# Designing a minibinder for the chaperone Skp

The target is the molecular chaperone Skp from Pseudomonadota.

Target sequence: MPLIMLLSNAAIAADKPAIGYVDVRKLLLESKVGKKTKAEFEKIIKEKESALTKEEEKLKAMQEAFQKDQLMMTDDQKKAKQKAFQEKAEAYQKMVKDAKQEVNKKDNEYAAKSLAEIRGIVADLAREMKLNLVLEASESGLLYAEEGMDLTSKVMEKYDAKTK

Starting binder sequence: PSLAEAAREGGPQGPVMAAAAEELLADEPDDDDEEPDPDLTPRELVRRYFATQPERTQRRIIRRLRRGQ

This is the structural model for those sequences.
């Protein structure tokens, strides 16, 4: 009887699910890939913001000049200045819309690429380690996990290997 | 509005910047987005929109991964 009972206990232990987790916030902020991708995106955003700021300053300067000079203007001069301001305001509004669209396009490309790469690495690692489930760990609901369940360093290593 | 009216009421730039801020903020905020400070001017809202975009994108990536999408 004793040998058969030992095998039964081993079988029960083998049915326990294997779970891992990944701190994706840490992956995005501290990995080489995450830092490089963020910097490239920030460069595009800064270029658009700088261009919009320059045009905003021109509109402000036109307003200030009009306030200063309006008592010395004829009605025809006031109309010409109003028309010039309106044309530049319309151009500025188009620049804002175009900047939003371009930034959103780049944003979607960045998010889609990051999602696909992270999902692929996590899926491959889960198969290799025979995990049933992998959770994203930035949520405050994770109160305890065994040390071996944290996959963040392994995922980061594979993520950074793809940039070379 | 005319330049003369805007000069009396704080300038024609105000409505232009307000329209710009409205355009940029028209999308629904994510759960993780901070609500704008109500004391911010339209100019400050436009600047903040661009400055905060990378962090909003990172939060959106995390949210999509959590949802299994």
């Amino acid at each position: 009887m004793p040998l058969i009972m030992l095998l039964s206990n081993a079988a029960i232990a083998a049915d326990k699910p294997a779970i891992g987790y990944v701190d994706v916030r840490k992956l995005l902020l501290e990995s080489k890939v995450g830092k490089k991708t963020k910097a490239e995106f920030e460069k595009i955003i800064k270029e658009k913001e700088s261009a919009l700021t320059k045009e905003e300053e021109k509109l402000k300067a036109m307003q200030e000049a009009f306030q200063k000079d309006q008592l010395m203007m004829t009605d025809d001069q006031k109309k010409a200045k109003q028309k010039a301001f309106q044309e530049k305001a319309e151009a500025y509004q188009k620049m804002v819309k175009d900047a939003k669209q371009e930034v959103n396009k780049k944003d979607n490309e960045y998010a889609a690429k990051s999602l696909a790469e992270i999902r692929g690495i996590v899926a491959d690692l889960a198969r290799e380690m025979k995990l049933n489930l992998v959770l994203e760990a930035s949520e405050s609901g994770l109160l305890y996990a065994e040390e071996g369940m944290d996959l963040t360093s392994k995922v980061m290593e594979k993520y950074d290997a793809k940039t070379k | 509005p005319s330049l003369a009216e805007a000069a009396r009421e704080g300038g024609p730039q105000g409505p232009v910047m307000a329209a710009a801020a409205e355009e940029l903020l028209a999308d629904e905020p994510d759960d993780d987005d901070e609500e704008p400070d109500p004391d911010l001017t339209p100019r400050e809202l436009v600047r903040r929109y661009f400055a905060t975009q990378p962090e909003r994108t990172q939060r959106r990536i995390i949210r999509r991964l959590r949802r299994g999408q």

All structures and binding effects here are computed by a model, and none is measured.

## 1. L3F and I62Y

The template, meaning the best binder so far, begins as the starting design. Would mutating it with L3F and I62Y give Skp a stronger partner?

No, a much weaker one is predicted. In the template, L3 makes no steady contact, while I62, on helix 3, packs against Skp's V24, R25, L28 and E136. The variant cannot be placed on Skp with confidence. Tyrosine may be too bulky for that site, but L3F could also be responsible.

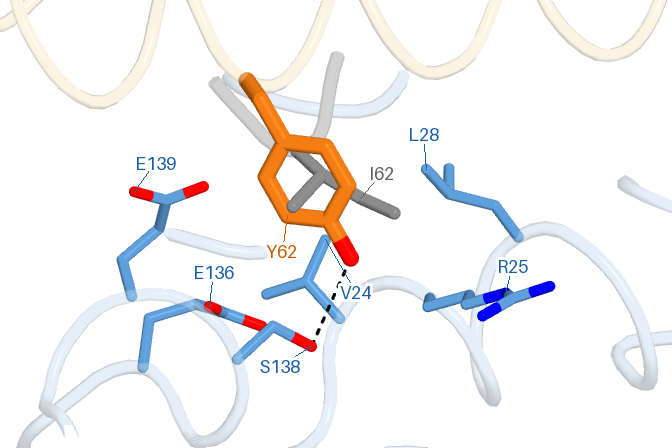
I62Y near Skp's V24, R25, L28 and E136, with the old side chain gray, the new one orange and target residues blue. In every panel, a dashed line is a polar contact in that particular model; the text follows the consensus of the predictions, so the two can differ.

## 2. Q13F

Does the Q13F variant gain or lose affinity for Skp?

It is predicted to lose a great deal. The binder's Q13, on helix 2, rests against Skp's K60. Phenylalanine trades a polar amide for an aromatic ring, and no reliable binding arrangement emerges. The original contact does not explain so large a loss.

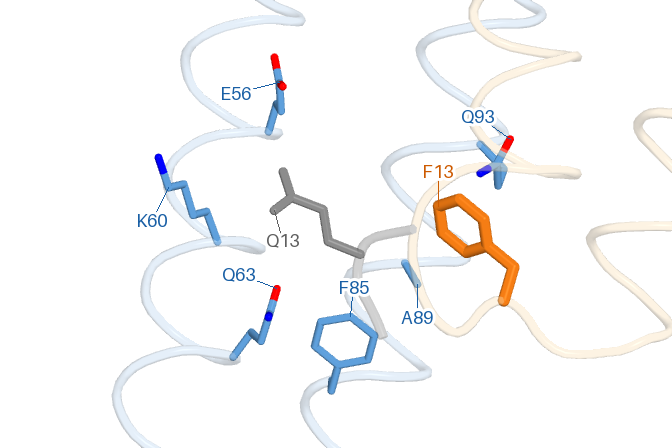
Q13F laid onto the template's pose, near Skp's E56, K60, Q63 and F85.

## 3. Q13K and Q69V

Is the variant carrying Q13K and Q69V a stronger binder than the template?

No, it is computed to be far weaker, and its position on Skp is uncertain. Lysine at 13 would bring a positive charge near Skp's K60, which may repel it. The binder's terminal Q69 forms a backbone hydrogen bond with Skp's R119, something valine could in principle keep. The mutations' effects cannot be separated.

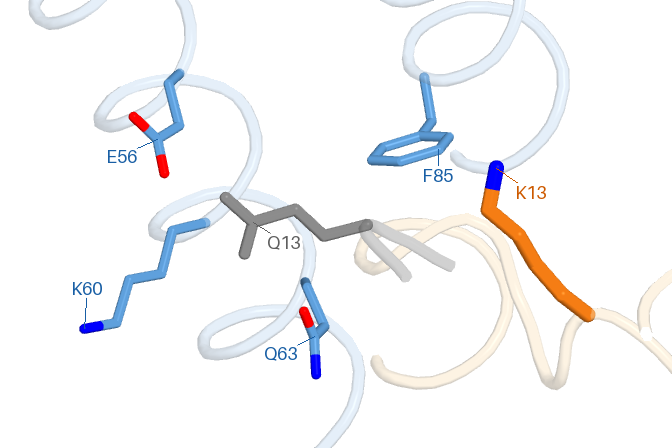
Q13K laid onto the template's pose, near Skp's E56, K60 and Q63.

## 4. Q53R

Does Q53R disrupt the binder's association with Skp?

No, association is predicted to improve. The binder's Q53, on helix 3, lies against Skp's F41, I45 and V103. Arginine keeps those contacts, hydrogen bonds to Skp's N104 and forms a salt bridge with its D107. The likely advantage is a long stem that covers nonpolar surface while the charged tip reaches polar partners.

Elsewhere, the binder's E23 gains contact with Skp's V96 and K97, while its D27 loses a salt bridge to Skp's K100. This variant becomes the template.

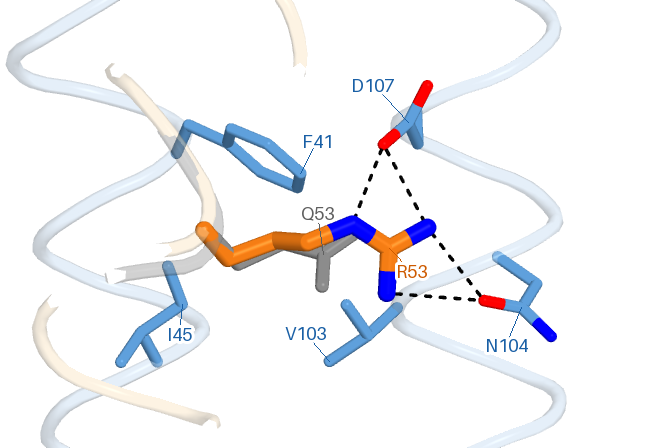
Q53R with Skp's F41, I45, V103, N104 and D107.

## 5. R47I and R64N

Are R47I and R64N together worth making?

Probably not, as binding is predicted to fall sharply. Both sit on helix 3, where R47 only grazes Skp's E49 and R64 leans on Skp's L115. The model finds no dependable placement for the variant. Removing positive charge near an acidic residue could hurt, as could shortening the side chain that reaches L115.

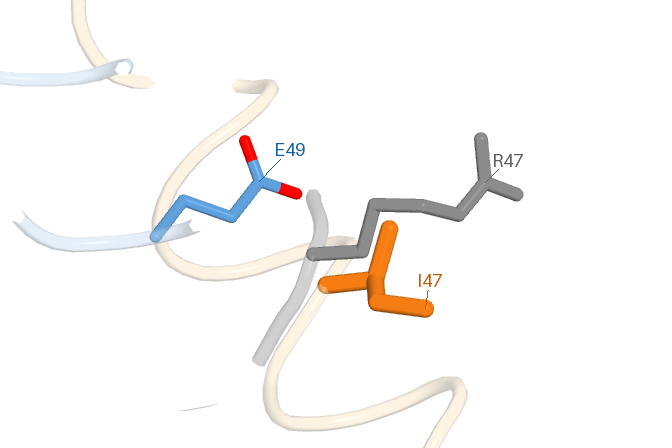
R47I laid onto the template's pose, beside Skp's E49.

## 6. A19G and F50K

After A19G and F50K, does the binder hold Skp more or less avidly?

Much less avidly, the model predicts. The binder's A19 just brushes Skp's Q93, whereas F50, on helix 3, nestles against Skp's I45, E49 and L52. The variant has no well-defined bound position. Lysine probably suits this largely nonpolar patch poorly, and glycine may also loosen helix 2.

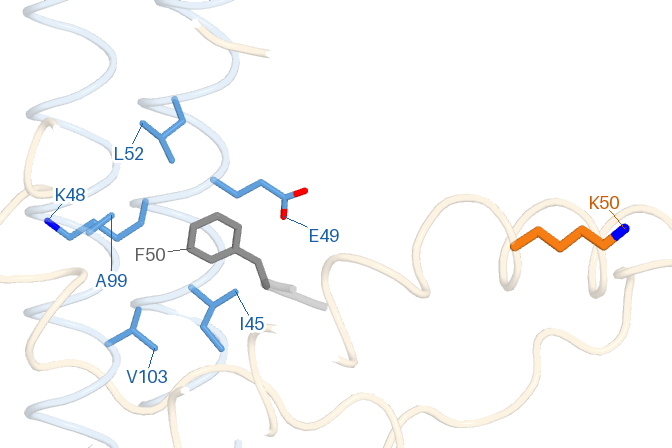
F50K laid onto the template's pose, near Skp's I45, E49, L52 and A99.

## 7. P54A and R60Y

Would P54A with R60Y give Skp a stronger partner than the template?

No, a weaker one is expected. On helix 3, P54 packs against Skp's F41, E42 and I45, and R60 forms a salt bridge with Skp's D107. Alanine makes no steady contact, tyrosine lies against Skp's A111 instead, and the binder shifts. Either the lost packing or the lost charge pair could account for the decline.

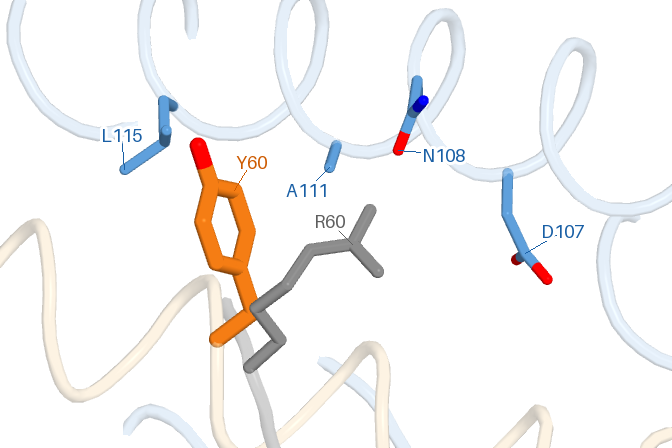
R60Y with Skp's D107, N108, A111 and L115.

## 8. E23D

Does the E23D variant gain or lose affinity?

It loses predicted affinity. The binder's E23, on helix 2, touches Skp's V96 and K97 and makes a backbone hydrogen bond with K100. Aspartate keeps that bond and the same charge but gives up the packing. Being one carbon shorter, it probably lacks the reach, although contacts also change elsewhere.

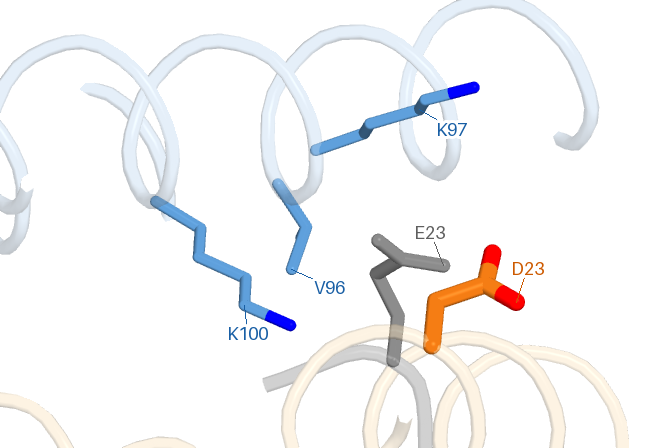
E23D with Skp's V96, K97 and K100.

## 9. Q13F and T57L

Is the variant carrying Q13F and T57L a stronger binder than the template?

Yes, it is predicted to be stronger. At 13, phenylalanine keeps glutamine's contact with Skp's K60 and backbone bond to Q63, and extends onto E56 and L59. At 57, on helix 3, leucine gives up threonine's hydrogen bond to Skp's D107 but still packs against D107 and Y110, adding F41 and A111. The binder's R56 and R47 gain salt bridges to Skp's D107 and E49 respectively, while its R53 loses the bond to Skp's N104.

Broader nonpolar packing plausibly helps, but neither mutation can take sole credit. Q13F alone fared very badly in the starting design, so its effect may depend on R53, L57 or both. This variant becomes the template.

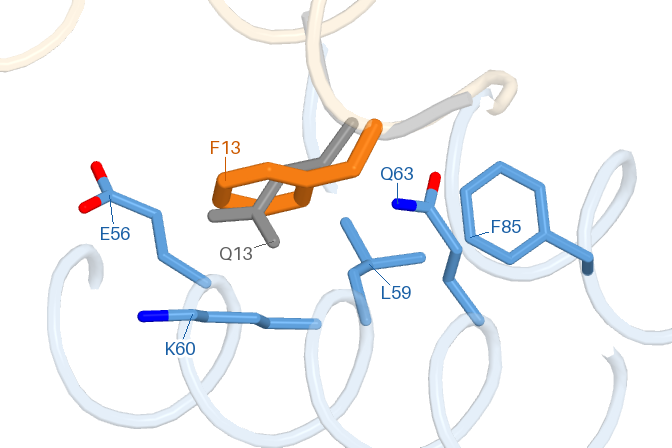
Q13F with Skp's E56, L59, K60 and Q63.

## 10. P12M

Does P12M disrupt association with Skp?

No, predicted association is essentially unaffected. The binder's P12, on helix 2, sits against Skp's Q63 and F85. Methionine keeps the F85 contact and makes a backbone hydrogen bond with Q63. This looks like an even exchange, and the template keeps its proline.

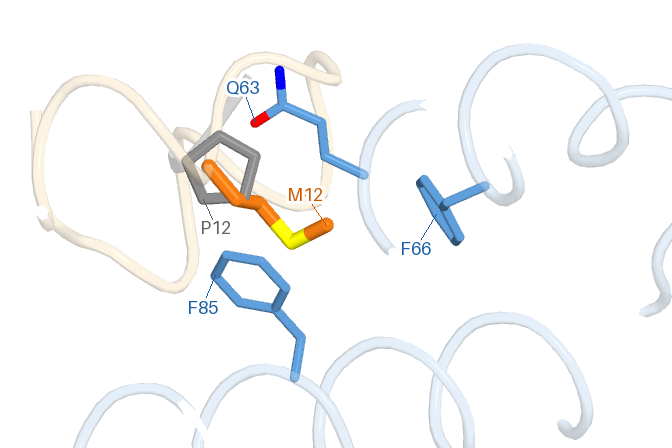
P12M with Skp's Q63, F66 and F85.

## 11. F50L

Is F50L worth making?

Probably not, since a steep fall in binding is predicted. The binder's F50 now contacts Skp's I45, E49, L52 and A99. With leucine, the model cannot settle on a complex. Because this mutation comes alone, it suggests that hydrophobicity is not enough here and that the ring's size or flat shape matters.

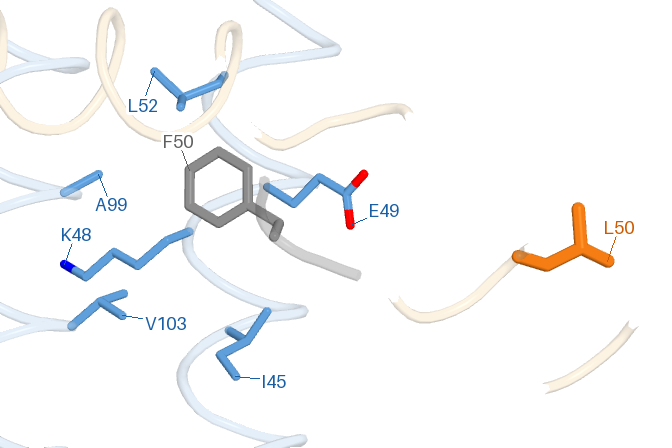
F50L laid onto the template's pose, near Skp's I45, E49, L52 and A99.

## 12. G10A and A20W

After G10A and A20W, does the binder hold Skp more or less avidly?

Far less avidly, by prediction. The binder's G10, in a loop, lightly touches Skp's Q63 and Q67, while A20, on helix 2, fits against Skp's Y92 and V96. No trustworthy arrangement is found for the variant. Tryptophan may not fit where a methyl group did, or the loop may need glycine's flexibility.

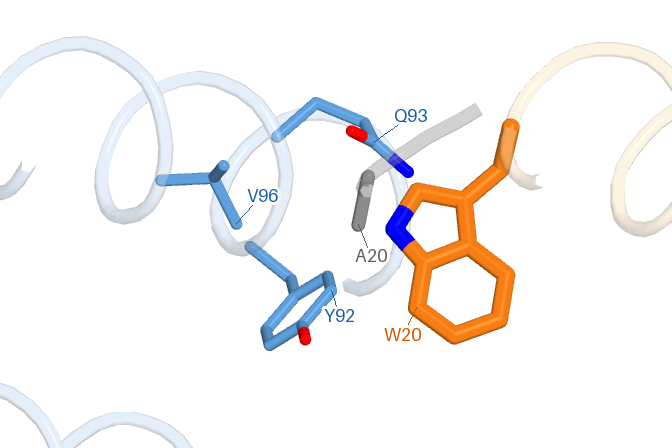
A20W laid onto the template's pose, near Skp's Y92, Q93 and V96.

## 13. P12M and Q58L

Would P12M with Q58L give Skp a stronger partner?

No, the model predicts an equivalent one. Methionine again replaces proline's packing against Skp's Q63 with a backbone bond, and here touches F66 as well as F85. On helix 3, leucine keeps Q58's contacts with Skp's L28 and L29 and adds R25. Since P12M alone is neutral, Q58L appears to add little despite its extra contact. The template is unchanged.

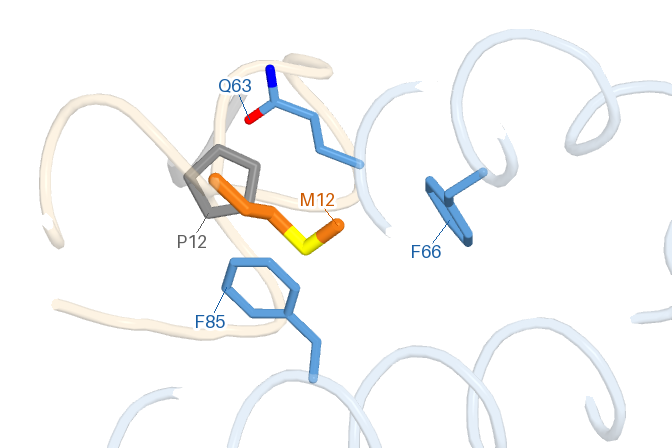
P12M with Skp's Q63, F66 and F85.

## 14. R47H

Does the R47H variant gain or lose affinity?

Neither, as computed affinity stays about the same. In this template, R47 forms salt bridges with Skp's E49 and E56 and a hydrogen bond with T53. Histidine packs against the same residues and hydrogen bonds to E56. The salt bridges therefore seem replaceable by other polar contacts. The template keeps arginine.

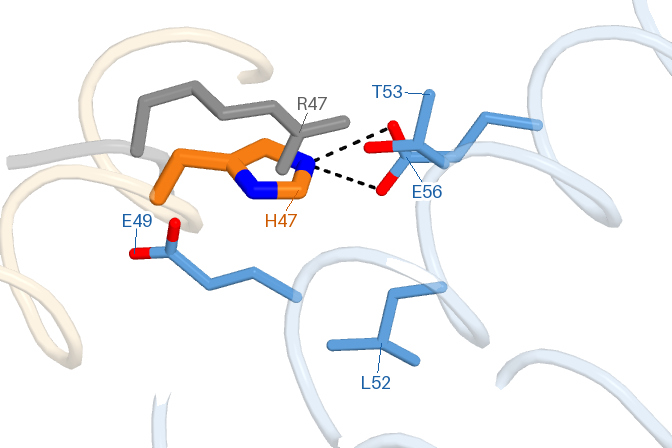
R47H with Skp's E49, T53 and E56.

## 15. F13E

Is the F13E variant a stronger binder than the template?

No, it is predicted to be weaker. The binder's F13 covers Skp's E56, L59 and K60 and makes a backbone bond with Q63. Glutamate might seem a match for K60, yet it makes no steady contact. In this template, the ring's packing appears more useful than a negative charge, which Skp's E56 may also repel.

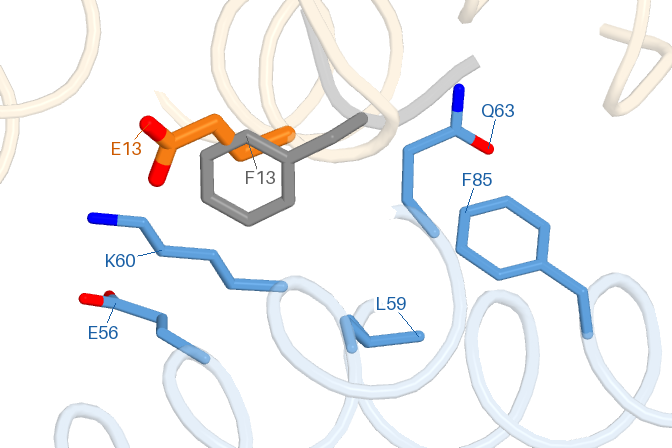
F13E near Skp's E56, L59, K60 and Q63.

## 16. F13M and F50M

Do F13M and F50M together disrupt association with Skp?

Yes, severe disruption is predicted. The binder shifts, and both methionines leave the sites the rings occupied. M13 abandons Skp's E56, L59 and K60 and only skims Q82. M50 moves from Skp's I45, E49, L52 and A99 to K100 and N104. Flexible chains may be poor substitutes for rigid rings, though each mutation's share is unknown.

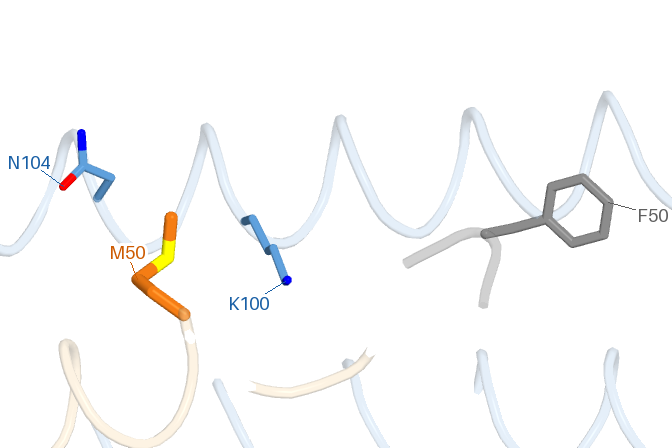
F50M near Skp's K100 and N104, with the template laid onto the variant's pose.

## 17. A20Y and R43N

Are A20Y and R43N together worth making?

Probably not, because predicted binding drops a long way. Where A20 touches Skp's Y92 and V96, tyrosine contacts A89, Y92 and Q93. On helix 3, R43 forms salt bridges with Skp's E56 and E57, despite the like-charged K60 nearby. Asparagine loses these, though it hydrogen bonds to Skp's T53 and still touches E56.

The binder shifts, and its P12 loses contact with Skp's Q63 and F85. Crowding at 20 would fit the A20W result, but the lost charge at 43 could matter too.

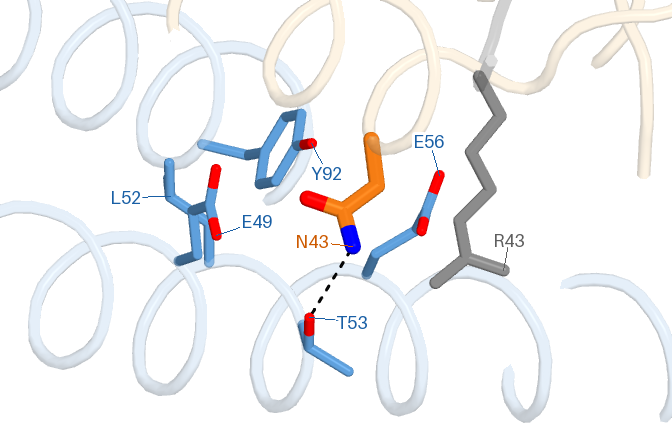
R43N near Skp's E49, T53 and E56, with the template laid onto the variant's pose.

## The resulting design

The best design is variant 9, which carries Q13F, Q53R and T57L. It is predicted to bind far better than the starting design, and its interface is modelled with confidence.

Final binder sequence: PSLAEAAREGGPFGPVMAAAAEELLADEPDDDDEEPDPDLTPRELVRRYFATRPERLQRRIIRRLRRGQ

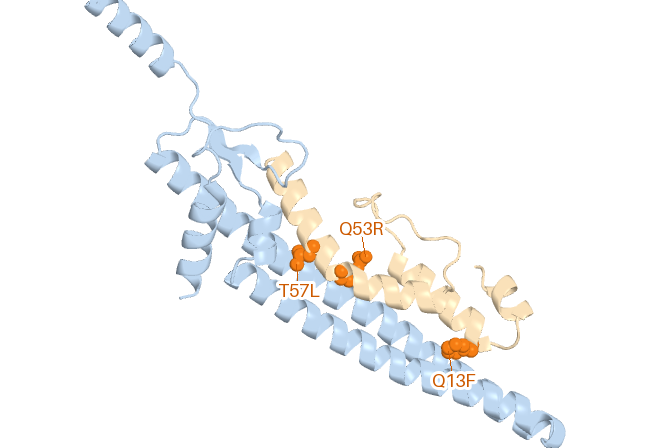
The final complex, with Skp pale blue, the binder pale orange and side chains that differ from the start shown as orange spheres.

## What Skp wants from a binder

The predictions favor nonpolar packing along binder helices 2 and 3, bordered by arginines facing Skp's acidic residues.

On helix 3, they favor phenylalanine at 50, against Skp's I45, L52 and A99, and arginine at 53, across Skp's F41, I45 and V103. Leucine at 57, beside Skp's F41, Y110 and A111, is favored together with phenylalanine at 13. The binder's I61, I62 and L65 cover the patch around Skp's V24, L28 and L115, though none is tested alone. Its R43 pairs with Skp's E56 and E57, and its R56 and R60 with Skp's D107.

On helix 2, the predictions favor that ring at 13 only with R53 and L57 present. They also favor glutamate over aspartate at 23 and, less certainly, a small residue at 20, facing Skp's Y92 and V96. Binder positions 12, 47 and 58 tolerate some change without a predicted gain.

The predictions argue most clearly against replacing the ring at 50, shortening 23 or putting glutamate at 13. On the weaker evidence of paired mutations, they also discourage large aromatics at 20 or 62, replacing P54, and removing the charge at 43 or 60.